Client: The target is a plasmid stabilization system protein, possibly just one domain of it: MTYRIVWQPNATNAAVRFLRDDPAGLAAVYEAVDTLAKEPRPAQSVAYGPTARRLRVGDYRVLYVIDDDVIHILVTHLGRTP

The starting antibody Fv, numbered sequentially along each chain, is: VH: QVQLQESGAELVRPGASVKLSCKASGYTFTDHDMNWVKQRPGQGLEWIGNIDPSDGDTNYNQKFKDKATLTVDKSSNTAYIQLSSPTSEDSAVYYCTRYDKGKAYWGQGTTLTVSA VL: DIQLTQSPALMSASPGEKVTMTCSASSSVNNMYWYQQKPRSSPKPWIYLTSKLASGVPARFSGSGSGTSYSLTISSMEAEDAATYYCQQFDGLTVTFGGGTKLELK

The predicted pose of the binder on its target:
């Protein structure tokens, strides 16, 4: 089962900002998010809300929402820890 | 079966720091954020903050940043909330809650009374 | 932080009436979540992902909305629907609740 992944504008804008000073880190983020399509609840993620999870990728944290009925993942936020 | 067992009711004097607990069972403790929610008598729900049990990372409601401290003990599957310098405004029921797969699991609530 | 404002704070309805309550967000969110709370009980999940009913919720309930404006509707009021309803969002780093709508049986 393969989930469709949709990036929301806030997350895309954050990715563009981080890409300027950490292209390798963002490459890792994109790769980890793409893997969610076949494994939406991987071990490196934590349930954040009823349908919301946080994925850890190095210093980055990705917030995303899973809709199991329509097989969609919505990437809602991208942040970086200090 | 998921269970969140909160500590018993507390009666404290103003200024005496207090620490409430929430013991989790029936799931992998580090896979879910633990949330704390305040509800004063006859009032609405206020989200205090959450903690990621895997690394201790926290997010707080701005209203509670100087009042509440969230911690976990992974070895006992227990989450804690510590309230600094309690006043009568802190008298409330405190819930721990966690979410997963369209569900929310709530502890039974701990009543804190701050009385002179 | 995203603030949620519920309206009205208090309302009443007779059996069979249509009930609509609203939740407004201070900035756009992707989804809204709703809880029902009765006295002396913890809140129960009621609606998730804006429009999906939690397990055991009667089909007379529905949710809708997008962006900054969301609603919960009861197509025909029943006595057991008298409760306080809260909205909640999970789009930001902080999770917030609305102030609640208390629904009373008239």

Consultant: All structures and outcomes here are computed predictions, with no experimental check.

Client: What does heavy-chain K103L do?

Consultant: Computed binding goes down sharply, so the starting design remains the reference. The CDR-H3 lysine only grazes target P50, yet with leucine the antibody cannot be placed reliably. So faint a contact does not explain the loss.

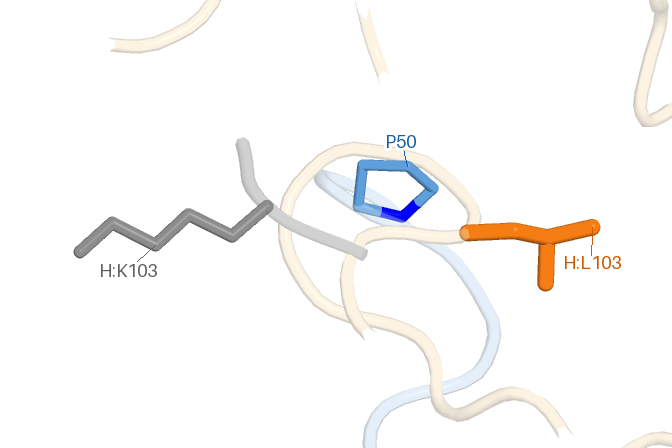
Heavy-chain K103L overlaid on the earlier pose near target P50, with the old side chain gray, the new one orange and the target blue. In every panel, a dashed line is a polar contact in that particular model; the text goes by what most predictions agree on, which may be fewer bonds.

Client: What about heavy-chain H32F and N50Y with light-chain N31K?

Consultant: Computed binding holds about level, and the reference stays. Heavy-chain F32 rests on target A47 as histidine does, while heavy-chain Y50 adds packing against target Y48 and R54 and a hydrogen bond to R54. Light-chain position 31 remains peripheral. The extra contacts bring no net benefit.

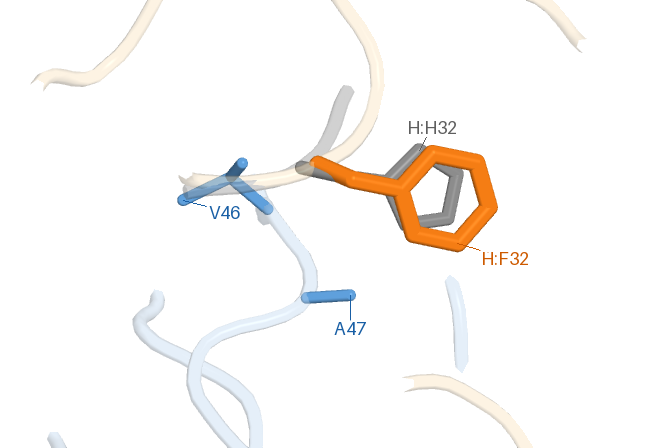
Heavy-chain H32F beside target V46 and A47.

Client: And light-chain Y48P with L49F?

Consultant: This step is expected to reduce affinity greatly and is dropped. The framework tyrosine and CDR-L2 leucine both lean on target T51, and the leucine also on target D67. The variant has no dependable pose. Proline may distort the backbone, or phenylalanine may crowd the site.

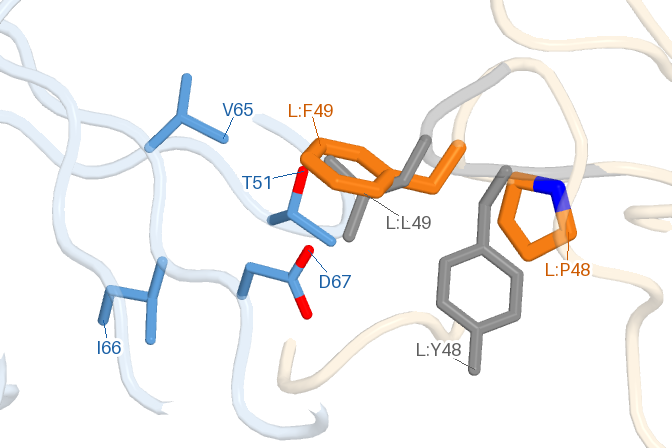
Light-chain Y48P and L49F near target T51, V65, I66 and D67.

Client: How does heavy-chain K101D fare?

Consultant: Computed binding goes up, making this the new reference. Local contacts do not explain it: this CDR-H3 position loses a backbone hydrogen bond with target P50 and puts a negative charge near target D68. Elsewhere two salt bridges go, but heavy-chain D33 gains a hydrogen bond to the target G49 backbone and heavy-chain N50 gains one to target Y48, which may compensate.

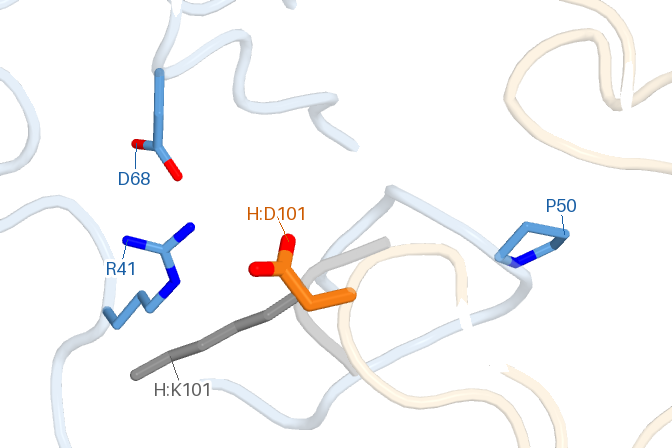
Heavy-chain K101D with target R41, P50 and D68.

Client: Suppose we make heavy-chain D52W and D101Y?

Consultant: Computed binding falls steeply, and neither is kept. Tryptophan in CDR-H2 spreads across target V46 to Y48 but gives up the salt bridge to target R54. The tyrosine gains contacts from target P50, T51 and I66. Heavy-chain D33, however, loses its backbone bond with target A47, suggesting that the added bulk disturbs the pairing with that strand.

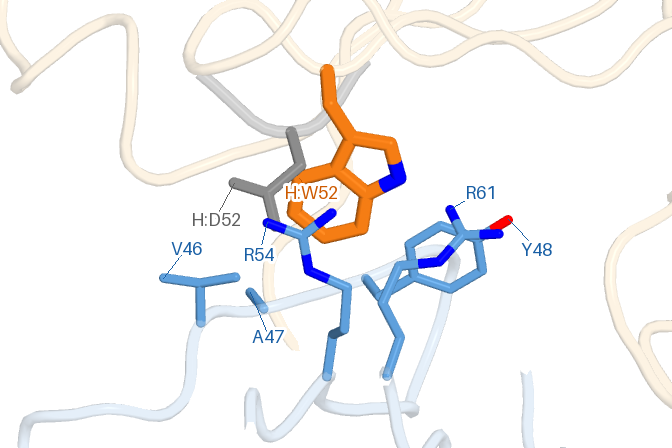
Heavy-chain D52W against target V46, A47, Y48, R54 and R61.

Client: What happens with heavy-chain Y99I?

Consultant: It is expected to reduce affinity, so tyrosine stays. The CDR-H3 ring covers target G49 and P50, whereas isoleucine reaches only P50. A flat ring probably fits better against the backbone that glycine leaves exposed.

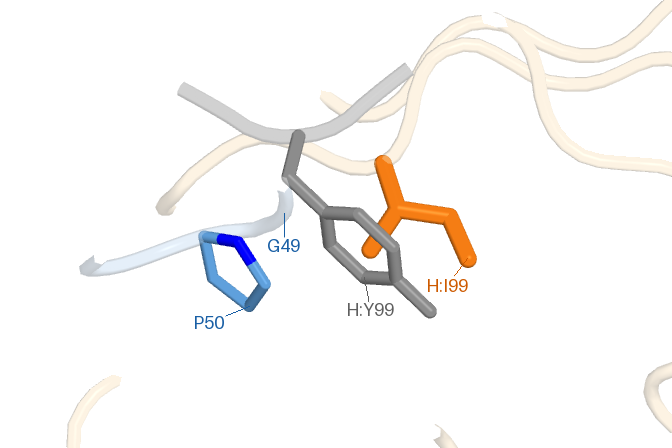
Heavy-chain Y99I beside target G49 and P50.

Client: And light-chain F90L?

Consultant: Computed binding drops substantially, and the reference stands. In CDR-L3, phenylalanine packs against target Y48, G49, P50 and A52. Leucine packs only against P50, although it makes a backbone hydrogen bond to target Y48. Salt bridges return elsewhere but apparently cannot replace the ring's broad surface.

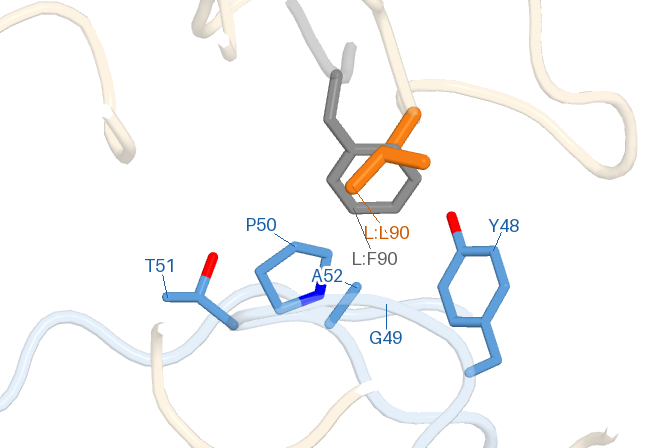
Light-chain F90L with target Y48 through A52.

Client: What of heavy-chain D33V and D52N with light-chain V95Y?

Consultant: Together they are expected to reduce affinity and are set aside. Heavy-chain V33 keeps the backbone bond with target A47 but loses the hydrogen bond to target G49. Heavy-chain N52 trades the salt bridge to target R54 for a hydrogen bond to target Y48, which light-chain Y95 also contacts. The lost polar partners may matter, though no replacement is isolated.

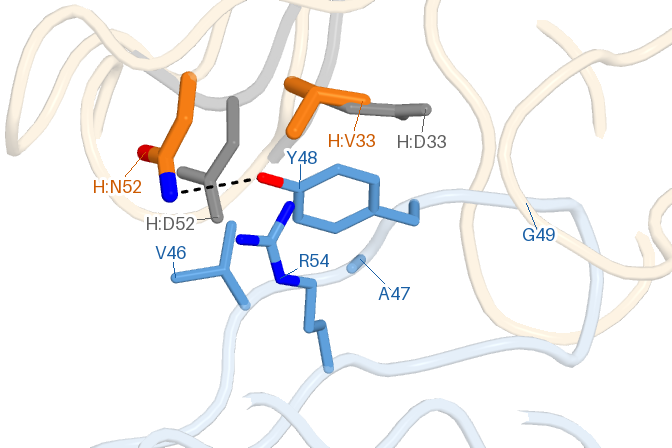
Heavy-chain D33V and D52N near target V46 through G49 and R54.

Client: How about heavy-chain D33T and G102A with light-chain L93F?

Consultant: These are expected to enhance affinity, and all three enter the reference. In CDR-H1, T33 adds packing on target V46 and another hydrogen bond to the target A47 backbone. Heavy-chain A102 loses glycine's backbone bond with target P50. In CDR-L3, where leucine only brushes the surface, F93 nestles among target Y48, R54, R61, L63 and H77. Both threonine and phenylalanine plausibly improve the fit, but the credit cannot be divided.

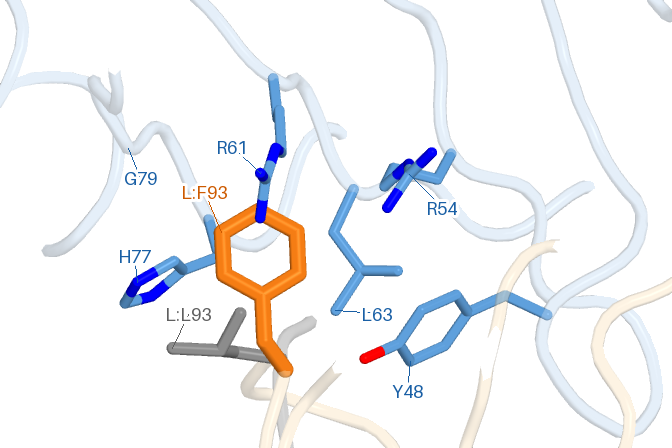
Light-chain L93F, with the old binder overlaid on the new pose, among target Y48, R54, R61, L63 and H77.

Client: What follows from light-chain L49T and F93H?

Consultant: Computed binding goes down, so both are discarded. Threonine largely loses leucine's packing on target T51 and D67. Histidine keeps the backbone bond to target Y48 and hydrogen-bonds to target H77, but packs only against H77. Reduced nonpolar contact at either site could be responsible.

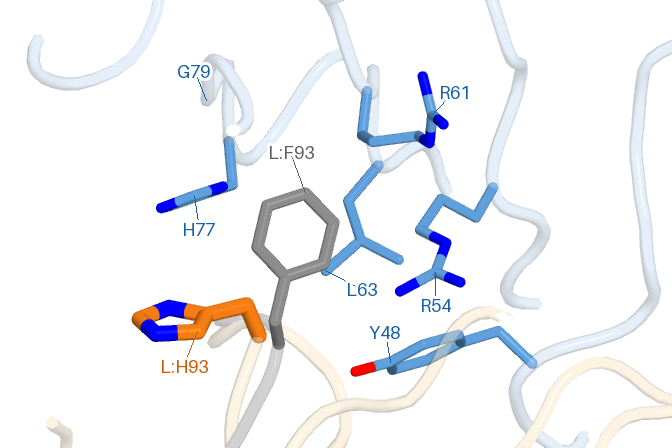
Light-chain F93H among target Y48, R54, R61, L63 and H77.

Client: And light-chain N30S with F93L?

Consultant: Affinity is expected to stay about the same, and the reference is retained. Serine in CDR-L1 loosens the contact with target Q8 and T76. Leucine still packs on target Y48 and H77 and keeps the backbone bond to Y48, while heavy-chain D52 gains a salt bridge to target R56. Phenylalanine's wider reach thus seems dispensable in this combination.

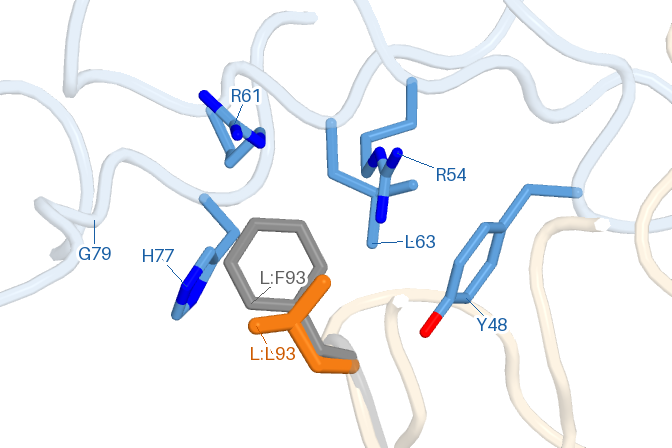
Light-chain F93L among target Y48, R54, R61, L63 and H77.

Client: What do light-chain Y33L and F93Q give?

Consultant: A large fall in computed binding, so neither carries forward. Leucine in CDR-L1 still touches target P50 but lacks the hydroxyl for tyrosine's hydrogen bonds to target P50 and T51. Glutamine keeps only the packing on target H77 and loses the backbone bond to target Y48. Either loss could contribute.

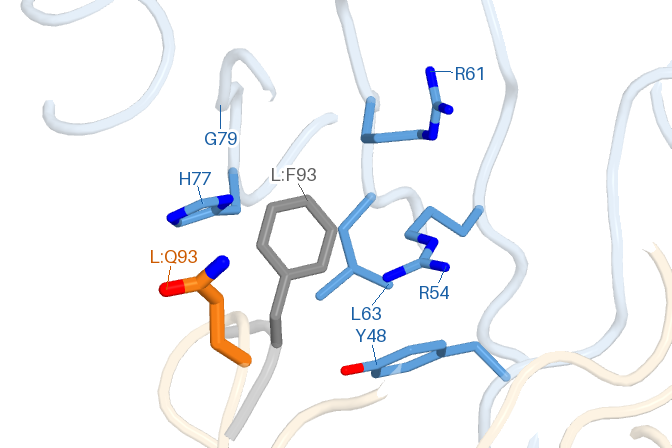
Light-chain F93Q among target Y48, R54, R61, L63 and H77.

Client: What about heavy-chain T33R?

Consultant: It is expected to reduce affinity severely, so threonine remains. Threonine fits closely against target V46, A47 and Y48, whereas arginine yields no trustworthy pose. It is probably too long, and its charge may be unwelcome near target R54.

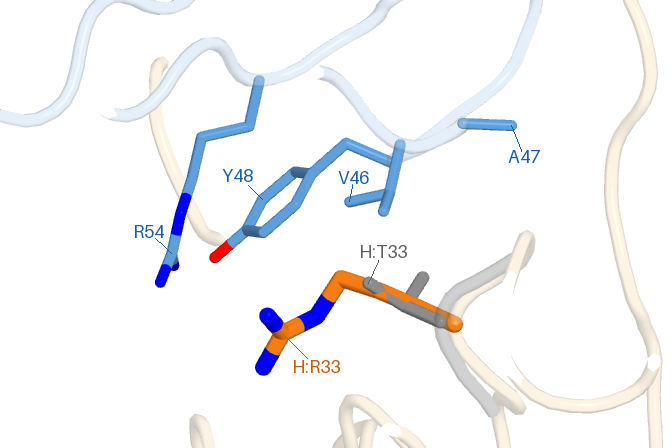
Heavy-chain T33R near target V46, A47, Y48 and R54.

Client: And heavy-chain D101K with light-chain D91N?

Consultant: Computed binding goes up, and the pair joins the reference. The restored lysine gives up aspartate's salt bridge to target R41 and backbone bond with target T51, packing on target P50 and T51 instead. In CDR-L3, asparagine keeps the backbone bond to target T76 and adds packing there, while light-chain N30 gains a hydrogen bond to target Q8. Since the opposite change at heavy-chain 101 helps earlier, the benefit may come from asparagine or from the changed surroundings.

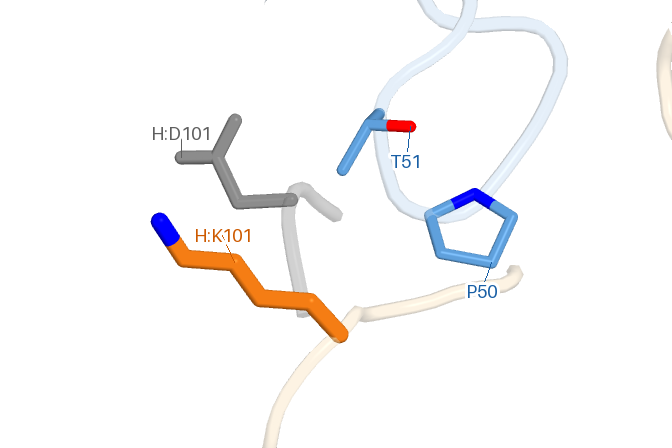
Heavy-chain D101K, with the old binder overlaid on the new pose, beside target P50 and T51.

Client: How do heavy-chain D31Q and T33G do?

Consultant: Computed binding goes down heavily, leaving the reference unchanged. Both CDR-H1 positions keep their backbone bonds with target A47, but glycine loses threonine's extra hydrogen bond and its packing on target V46 and Y48. The missing side chain is the likelier cause, although glutamine may contribute.

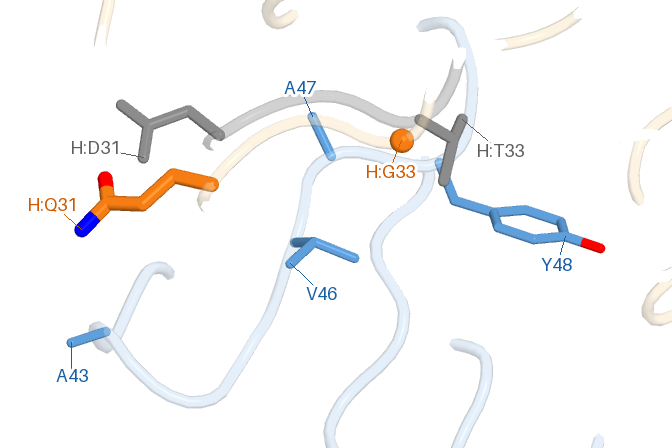
Heavy-chain D31Q and T33G near target A43, V46, A47 and Y48.

Client: What about heavy-chain Y99Q with light-chain F90I?

Consultant: The pair is expected to reduce affinity and is not adopted. Glutamine still lies against target G49 and P50, but isoleucine only skims them. This fits a preference for rings around that loop, without separating the two effects.

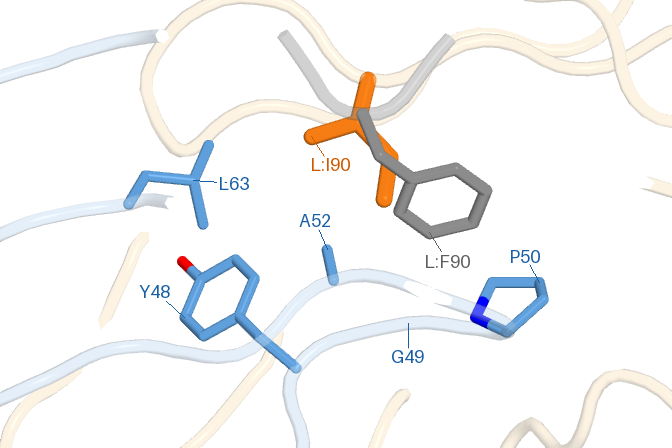
Light-chain F90I near target Y48, G49, P50, A52 and L63.

Client: And light-chain F93I?

Consultant: Computed binding declines steeply, so phenylalanine stays. Isoleucine packs only on target H77 and loses the backbone bond to target Y48. Because leucine is tolerated, shape probably matters: branching beside the backbone may prevent that bond.

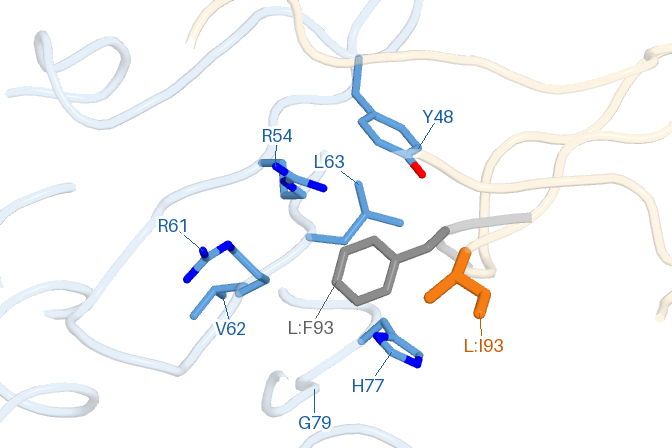
Light-chain F93I among target Y48, R54, R61, L63 and H77.

Client: Which design comes out best overall?

Consultant: The one with heavy-chain D33T and G102A and light-chain D91N and L93F. It has a confidently modelled interface and is expected to enhance affinity greatly over the start: VH: QVQLQESGAELVRPGASVKLSCKASGYTFTDHTMNWVKQRPGQGLEWIGNIDPSDGDTNYNQKFKDKATLTVDKSSNTAYIQLSSPTSEDSAVYYCTRYDKAKAYWGQGTTLTVSA VL: DIQLTQSPALMSASPGEKVTMTCSASSSVNNMYWYQQKPRSSPKPWIYLTSKLASGVPARFSGSGSGTSYSLTISSMEAEDAATYYCQQFNGFTVTFGGGTKLELK

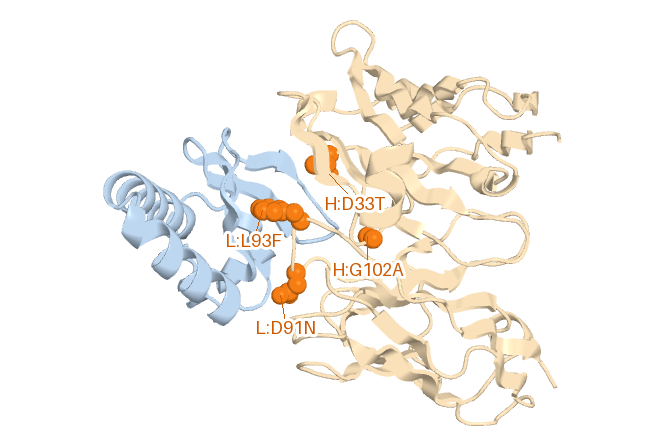
The final complex, with the target pale blue, the binder pale orange and side chains that differ from the start as orange spheres.

Client: What does this target want from a binder?

Consultant: The predictions favor a close fit around target V46 to T51. Heavy-chain 31 and 33 pair with the target A47 backbone, and a small hydroxyl-bearing threonine suits 33. Rings at heavy-chain 99 and light-chain 90 cover target G49 and P50, while light-chain Y33 hydrogen-bonds to target T51. Light-chain 93 favors phenylalanine or leucine, preserving the backbone bond to target Y48. Around this core, the best design sets heavy-chain D52 and D57 against the target's arginines, light-chain L49 and K52 against target D67, and light-chain N91 against target T76.

The predictions argue against arginine at heavy-chain 33, leucine at heavy-chain 103, isoleucine at light-chain 93 and aliphatic substitutes for the central rings. From combined replacements, they also caution against glycine at heavy-chain 33, tryptophan at heavy-chain 52 and proline at light-chain 48.